# Mutational analysis of a nanobody designed against an SCP2 domain

The target is an SCP2 domain-containing protein from Nocardiopsaceae, and the sequence used here may represent one domain of it.

Target sequence: MSSIDTCLAGIEKVNQRILAQPDEKRRKYIRERSLSVEVPDLETVFDMRLTLDGLVDITHRPADRPAPRAQVRITVASEDLVALAEDRLDAAKAVFGRRVRIDASVGDLLRVRKLL

Starting nanobody (VHH): EVQLVESGGGLVQPGGSLRLSCAASRFTFGIIFMYWVRQAPGKGLEWVSEINWNDGSTKYPDSVKGRFTISRDNAKNTLYLQMNSLRPEDTAVYYCAAIAVSGRDSNGERVKAYRGQGTLVTVSS

A model of the two together, with the target as the first chain:
């Protein structure tokens, strides 16, 4: 089990990978989206927005607090979140091994694959 | 629902080659990505190739790059994995997997993951 702070550090690592992409690539593939990362073992949801300036407005809340449904929704245990962020866990392995659930639109999936 | 059926597994000597097939059928909507993933005895799943079903672009992990080739035949709706220079550590159950459209909501078309039943590849003297 990883802490909320360790999960936030993982999310910031992902943010740095997004920001490392060239401006023209980000403009081509980023659409403004609300995101939620639900972490059941912490009973916590991290909310944020994907923008041309990366992941912004990163906050967290108890999982039992109602919130508007994000456009991109991810469910993952705290240790798997950190492993994915640190490139120690392959995303396809996580999805097909049922370690992460991703609920996203077709267009968003394709754009994120192209960006990263 | 998408139905995925793998075939072509078997016993092969180190250094040999093998070609796996995956027949994809019964998709209600479009396939987005196809994958080959594998599970060695006593280990977790490992992806070994990906193809974007729309534009045909491919990705491989370093462990198989240069030895494995994913391809498709759109006319037959079939996915292939050509495996060359096989090694004992390539011994695994190989699964065909897909990310495909499963439905639509207020955020647009949504995706779902599918996996077939697998085909066994044994690389041994």
């Amino acid at each position: 089990m990883s802490s909320i702070d360790t999960c936030l550090a993982g999310i910031e690592k992902v943010n740095q990978r997004i920001l490392a992409q060239p401006d023209e690539k980000r403009r081509k593939y980023i659409r403004e989206r609300s995101l939620s990362v639900e972490v059941p073992d912490l009973e916590t949801v991290f909310d944020m927005r994907l923008t041309l300036d990366g992941l912004v407005d990163i906050t967290h809340r108890p999982a039992d607090r109602p919130a508007p449904r994000a456009q991109v929704r991810i469910t993952v245990a705290s240790e798997d979140l950190v492993a994915l962020a640190e490139d120690r866990l392959d995303a396809a392995k996580a999805v097909f091994g049922r370690r992460v659930r991703i609920d996203a639109s077709v267009g968003d999936l394709l754009r994120v694959r192209k960006l990263l | 629902e998408v139905q995925l059926v793998e075939s072509g597994g078997g016993l092969v000597q180190p250094g040999g080659s093998l070609r796996l097939s995956c027949a994809a059928s019964r998709f209600t909507f479009g396939i987005i990505f196809m994958y080959w993933v594998r599970q060695a005895p006593g280990k977790g799943l490992e992806w070994v190739s990906e193809i974007n079903w729309n534009d045909g672009s491919t990705k491989y992990p370093d462990s198989v790059k240069g030895r494995f080739t994913i391809s498709r035949d759109n006319a037959k709706n079939t996915l292939y994995l050509q495996m060359n220079s096989l090694r004992p550590e390539d011994t695994a159950v190989y699964y065909c997997a897909a990310i495909a459209v499963s439905g639509r909501d207020s955020n647009g078309e949504r995706v779902k993951a599918y996996r077939g039943q697998g085909t066994l590849v044994t690389v041994s003297s």

The site on the target combines helical residues, including F96, V106, L109, L110 and R113, with strand residues such as R73 and D103 and loop residues such as Q71, A104 and S105. Numbering is sequential along each chain and follows no antibody scheme.

All structures and mutational effects described here come from computation, and none was measured experimentally. Each step is compared with the working design, the best one found up to that point.

## 1. R110I

In the starting nanobody, R110 of CDR3 forms a salt bridge with target D103, hydrogen-bonds to the backbone of Q71 and D103, and rests against D103 and A104. It also lies near the like-charged target R73. R110I ranks about the same and is not kept. Isoleucine only grazes A104, so relief from repulsion by R73 may offset the lost polar contacts.

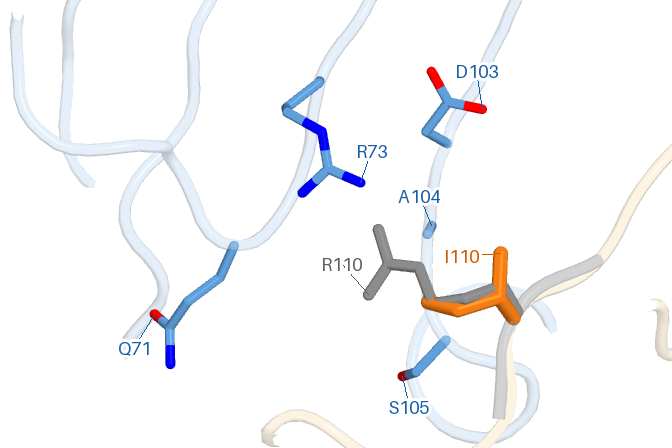
R110I near target Q71, R73, D103 and A104, with the old side chain in gray, the new one in orange and target residues in blue. Throughout, dashed lines are the polar contacts of just the one model drawn; the text follows the consensus of the predictions, so the two can differ.

## 2. Y35F

Y35F removes the hydroxyl from a CDR1 ring that lies against target F96. The mutation is computed to be favorable and enters the working design. F35 keeps the same partner, and a wholly nonpolar ring probably suits this hydrophobic contact because it avoids the cost of burying a hydroxyl.

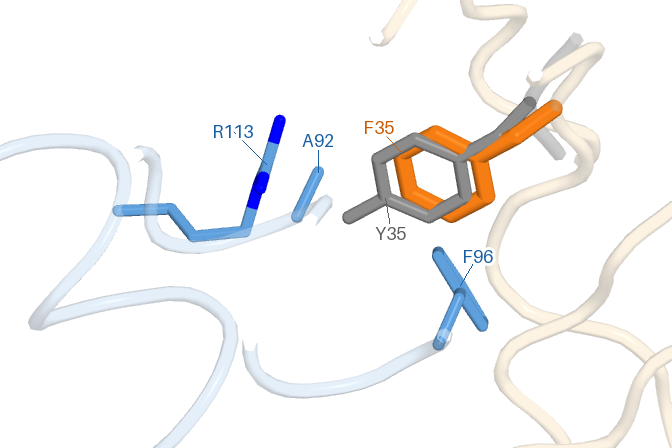
Y35F with target A92, F96 and R113.

## 3. F35T

F35T replaces the same ring, still in contact with target F96, with a small polar side chain. The variant ranks worse, and F35 stays. Threonine also touches F96, while binder N107 gains packing and a hydrogen bond with target Q71, and binder R115 gains a backbone hydrogen bond with target R98. These additions apparently cannot make up for the loss of a broad nonpolar surface.

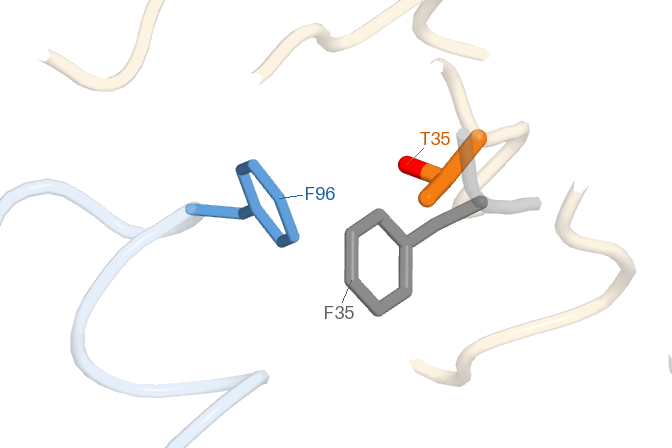
F35T beside target F96.

## 4. F33E/R110T

This step changes F33 of CDR1, which lies against target L110 and R113, and R110 of CDR3, which bonds to target Q71 and D103. The pair is strongly disfavored by the calculation and is discarded. No reliable binding pose emerges. Placing a charge beside target L110 and removing the arginine's bonds could both be costly, but their effects cannot be separated.

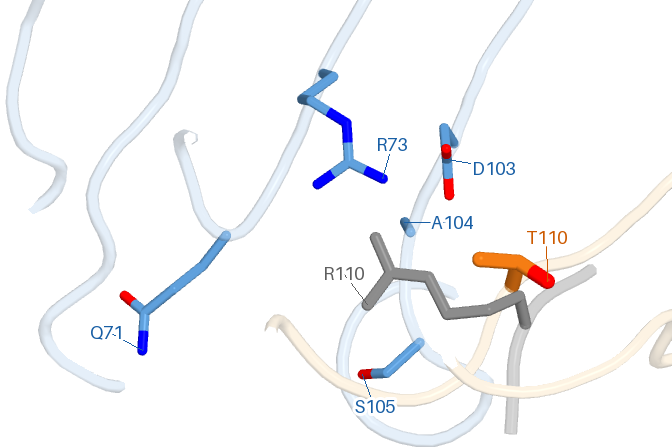
R110T, laid onto the earlier design's pose, with target Q71, R73 and D103.

## 5. V111L

V111L lengthens a CDR3 residue that contacts target V106 and L109 and shares a main-chain hydrogen bond with A104. It is predicted to be very harmful, so valine is retained. The model no longer places the nanobody with confidence. Valine branches at its β-carbon, which favors an extended backbone, whereas leucine branches farther out and may fit this strand-like pairing poorly.

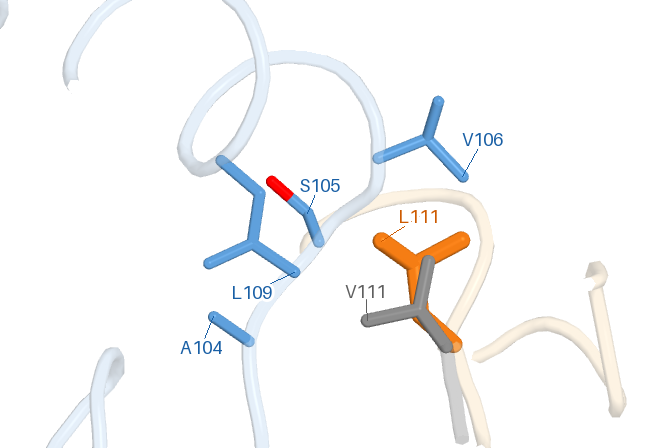
V111L with target A104, S105, V106 and L109.

## 6. A97S

The methyl group of A97, at the base of CDR3, touches target F96, and A97S adds a hydroxyl to it. By the model, this variant is much less likely to bind, and it is dropped. Its position on the target is uncertain. A plausible cause is that the hydroxyl must shed water in a nonpolar contact that offers no hydrogen-bond partner in return.

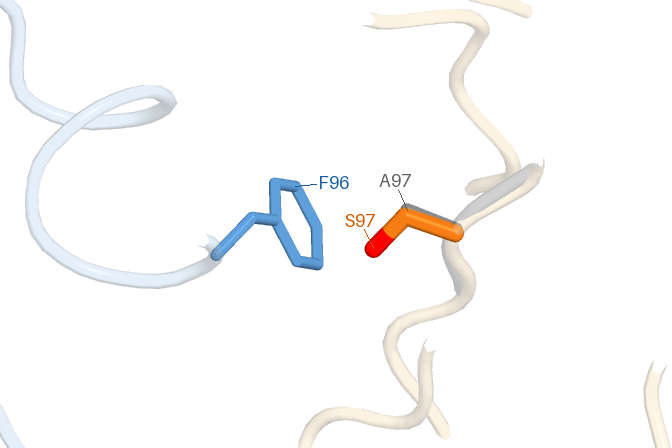
A97S, superposed on the earlier design's pose, next to target F96.

## 7. A97W

A97W puts a large aromatic side chain in place of the same alanine beside target F96. The result ranks far worse, and A97 remains. Again there is no dependable pose. Although tryptophan can pack well with phenylalanine, it probably lacks room here. Together with the serine result, this suggests a position that needs to be both small and nonpolar.

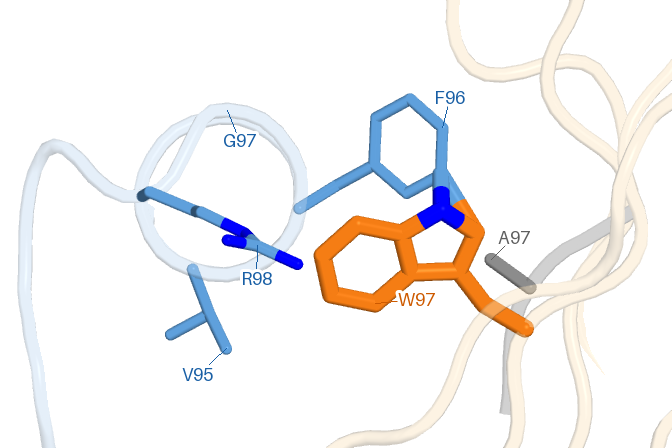
A97W with target V95, F96, G97 and R98.

## 8. N107D

N107D introduces a negative charge at a CDR3 position that has no consistent target contact in the working design. The calculation favors the mutation, which is carried forward alongside Y35F. D107 rests against target Q71 and hydrogen-bonds to it. The carboxylate may accept that bond more readily than the amide does, and may also complement nearby positive charge such as target R73.

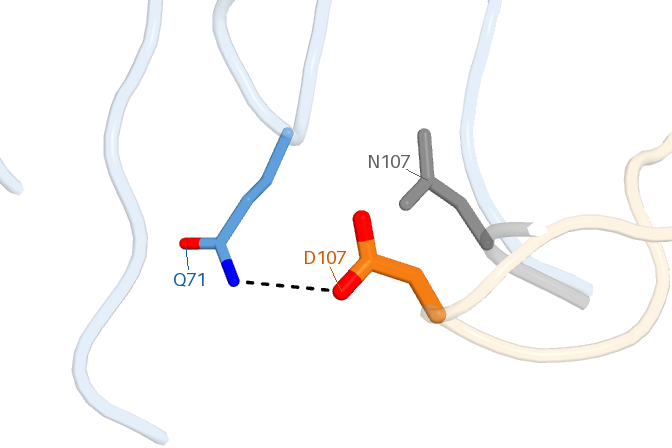
N107D beside target Q71.

## 9. F33Y/F35L

Two CDR1 rings change together: F33, which contacts target L110 and R113, gains a hydroxyl, and F35, which contacts target F96, becomes aliphatic. The combination is computed to be unfavorable, and both phenylalanines stay. Y33 and L35 keep the same partners, so the contacts alone do not explain the result. A buried hydroxyl or the loss of ring-to-ring packing could be responsible.

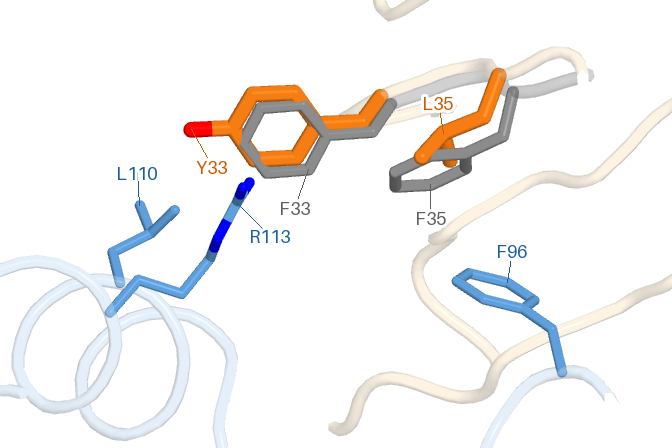
F33Y/F35L with target F96, L110 and R113.

## 10. D107N/R110W

Binder D107, hydrogen-bonded to target Q71, reverts to asparagine, while R110, salt-bridged to target D103, becomes tryptophan. This variant ranks far worse and is not adopted. The model finds no convincing arrangement of the complex. The reversion presumably gives up the gain of step 8, and the bulky indole may fit poorly where arginine reached the target backbone, but the share of each is unknown.

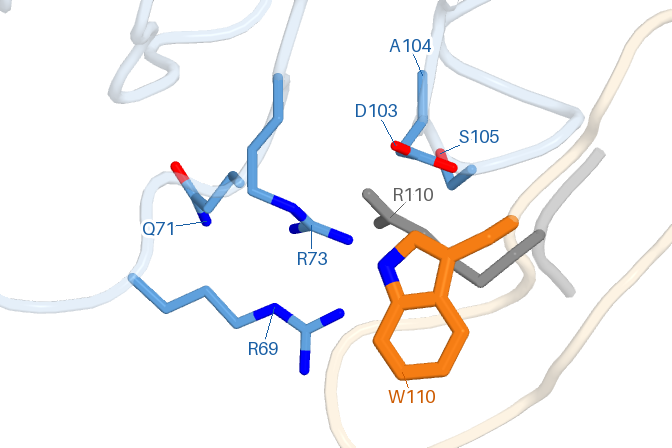
R110W with target R69, Q71, R73 and D103.

## 11. D107Q

D107Q exchanges the aspartate bonded to target Q71 for a longer, neutral amide. The mutation is strongly disfavored by the calculation, and D107 is kept. Q107 still touches Q71 but loses the hydrogen bond, while binder R110 gains packing against target D103. With aspartate also ahead of asparagine, the position seems to prefer a negative charge on a short side chain.

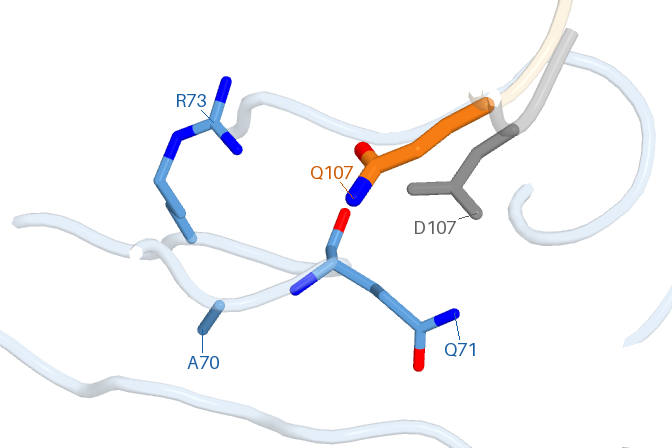
D107Q with target A70, Q71 and R73.

## 12. V111L

V111L is now made in the design containing D107, where valine still pairs with the backbone of target A104 and contacts V106 and L109. It is computed to be highly unfavorable and is rejected. As in step 5, no trustworthy pose results, which suggests a local problem of shape that D107 cannot offset.

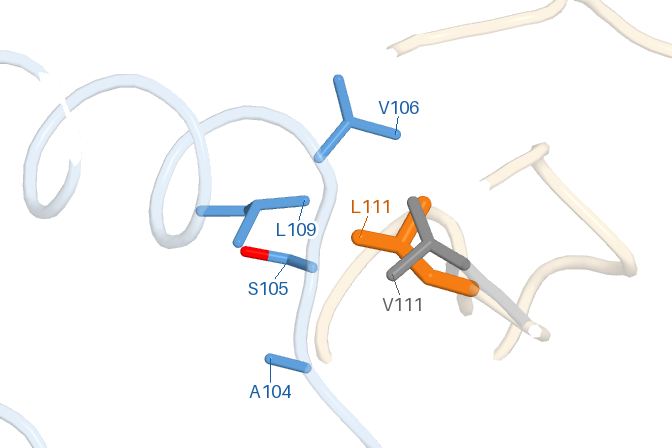
V111L alongside target A104, V106 and L109.

## 13. N54K/V111L

This step combines N54K, at a CDR2 position with no persistent target contact, with leucine in place of the V111 that meets target A104, V106 and L109. The model rates the variant as far less likely to bind, leaving the working design unchanged. Its pose is unresolved. V111L alone has a similar effect in step 12, so leucine is probably sufficient to explain the loss.

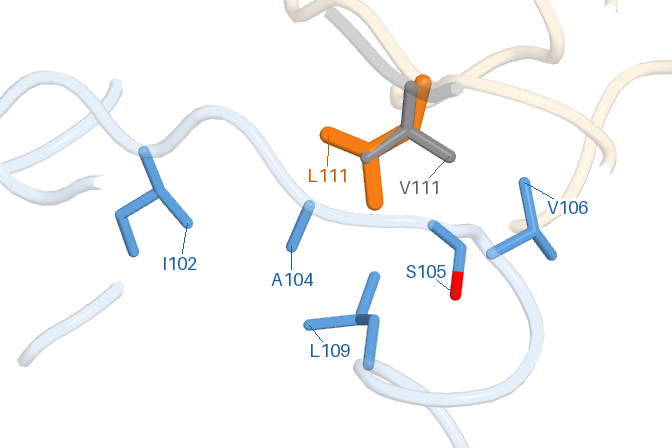
V111L with target I102, A104, V106 and L109.

## 14. N54K/V111I

Here N54K, which alters no steady contact, is paired with isoleucine in place of V111, against target V106 and L109. The pair is predicted to be helpful, and both mutations join the working design. I111 preserves those contacts and the main-chain hydrogen bond to target A104, while K54 finds no regular partner.

This variant differs from that of step 13 only at position 111, so isoleucine is clearly preferred to leucine. It may add nonpolar surface while retaining valine's β-branch. The gain over the previous working design, however, cannot be assigned to either mutation alone.

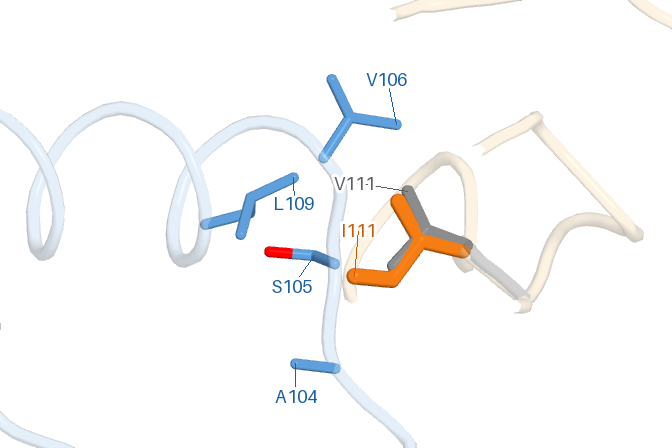
V111I with target A104, S105, V106 and L109.

## 15. E109Y

E109Y swaps an acidic side chain for an aromatic one at a CDR3 residue whose backbone hydrogen-bonds to that of target V106. The mutation is predicted to be harmless but brings no clear gain, so E109 stays. Y109 makes the same bond. Because the contact runs through the main chain, the side chain probably matters little.

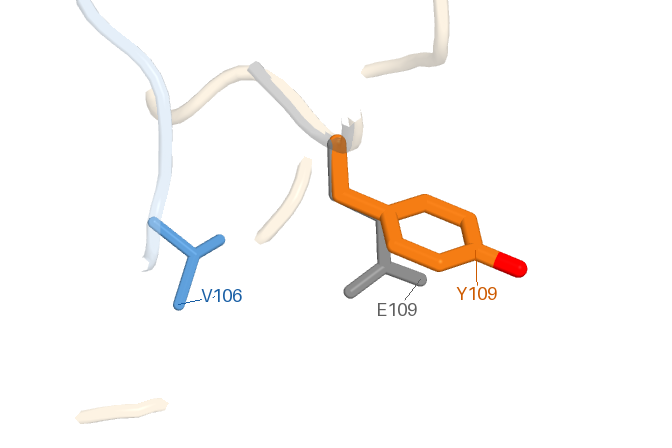
E109Y beside target V106.

## 16. R110N

R110N shortens and neutralizes the CDR3 arginine that pairs with target D103, bonds to the backbone of Q71 and D103, and lies along A104 and S105. The variant ranks far worse, and arginine is retained. The complex cannot be modelled with confidence. Lost charge is an incomplete explanation, since isoleucine is tolerated in the starting design. Asparagine may offer neither the reach of arginine nor the preference of isoleucine for an extended backbone.

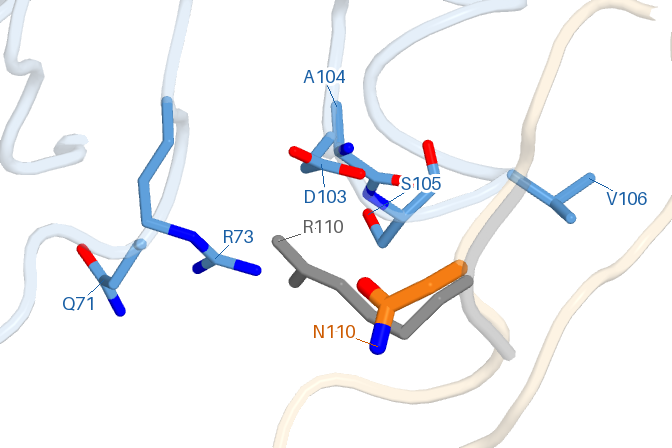
R110N with target Q71, R73, D103, A104 and S105.

## Final design and preferences of the target

The best design is that of step 14, Y35F/N54K/N107D/V111I. It ranks far better than the starting nanobody, and its interface is predicted with moderate confidence.

Final sequence: EVQLVESGGGLVQPGGSLRLSCAASRFTFGIIFMFWVRQAPGKGLEWVSEINWKDGSTKYPDSVKGRFTISRDNAKNTLYLQMNSLRPEDTAVYYCAAIAVSGRDSDGERIKAYRGQGTLVTVSS

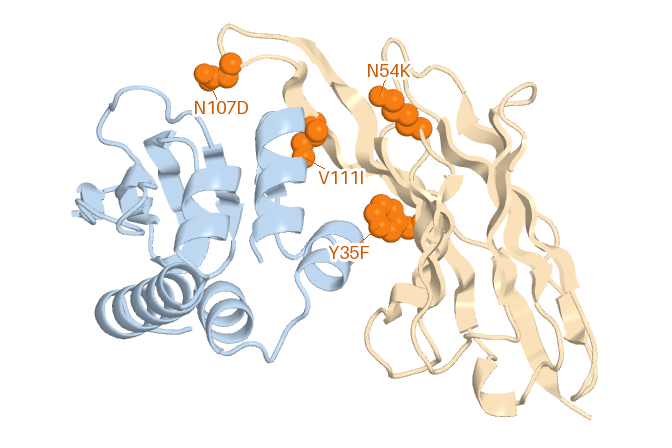
The final complex, with the target in pale blue, the binder in pale orange and side chains that differ from the start as orange spheres.

The predictions favor a nonpolar cradle for target F96, formed by binder F35, L45, A97, I99 and A113. Position 35 does better with phenylalanine than with tyrosine or threonine, and position 97 calls for a small nonpolar residue, with both serine and tryptophan to be avoided. Nearby, binder F33 covers target L110 and R113, and binder E50 forms a salt bridge with R113. Keeping F33 is the cautious choice, although its replacements appear only in double mutants.

Along CDR3, the predictions favor main-chain pairing of binder positions 109 and 111 with target V106 and A104. Position 109 accepts either glutamate or tyrosine, whereas 111 needs a β-branched hydrophobic residue, valine or isoleucine. Aspartate suits position 107 opposite target Q71, and arginine at 110 supplies a polar network around target D103, although isoleucine matches it in the starting design. The substitutions to avoid in this stretch are glutamine at 107, asparagine at 110 and leucine at 111.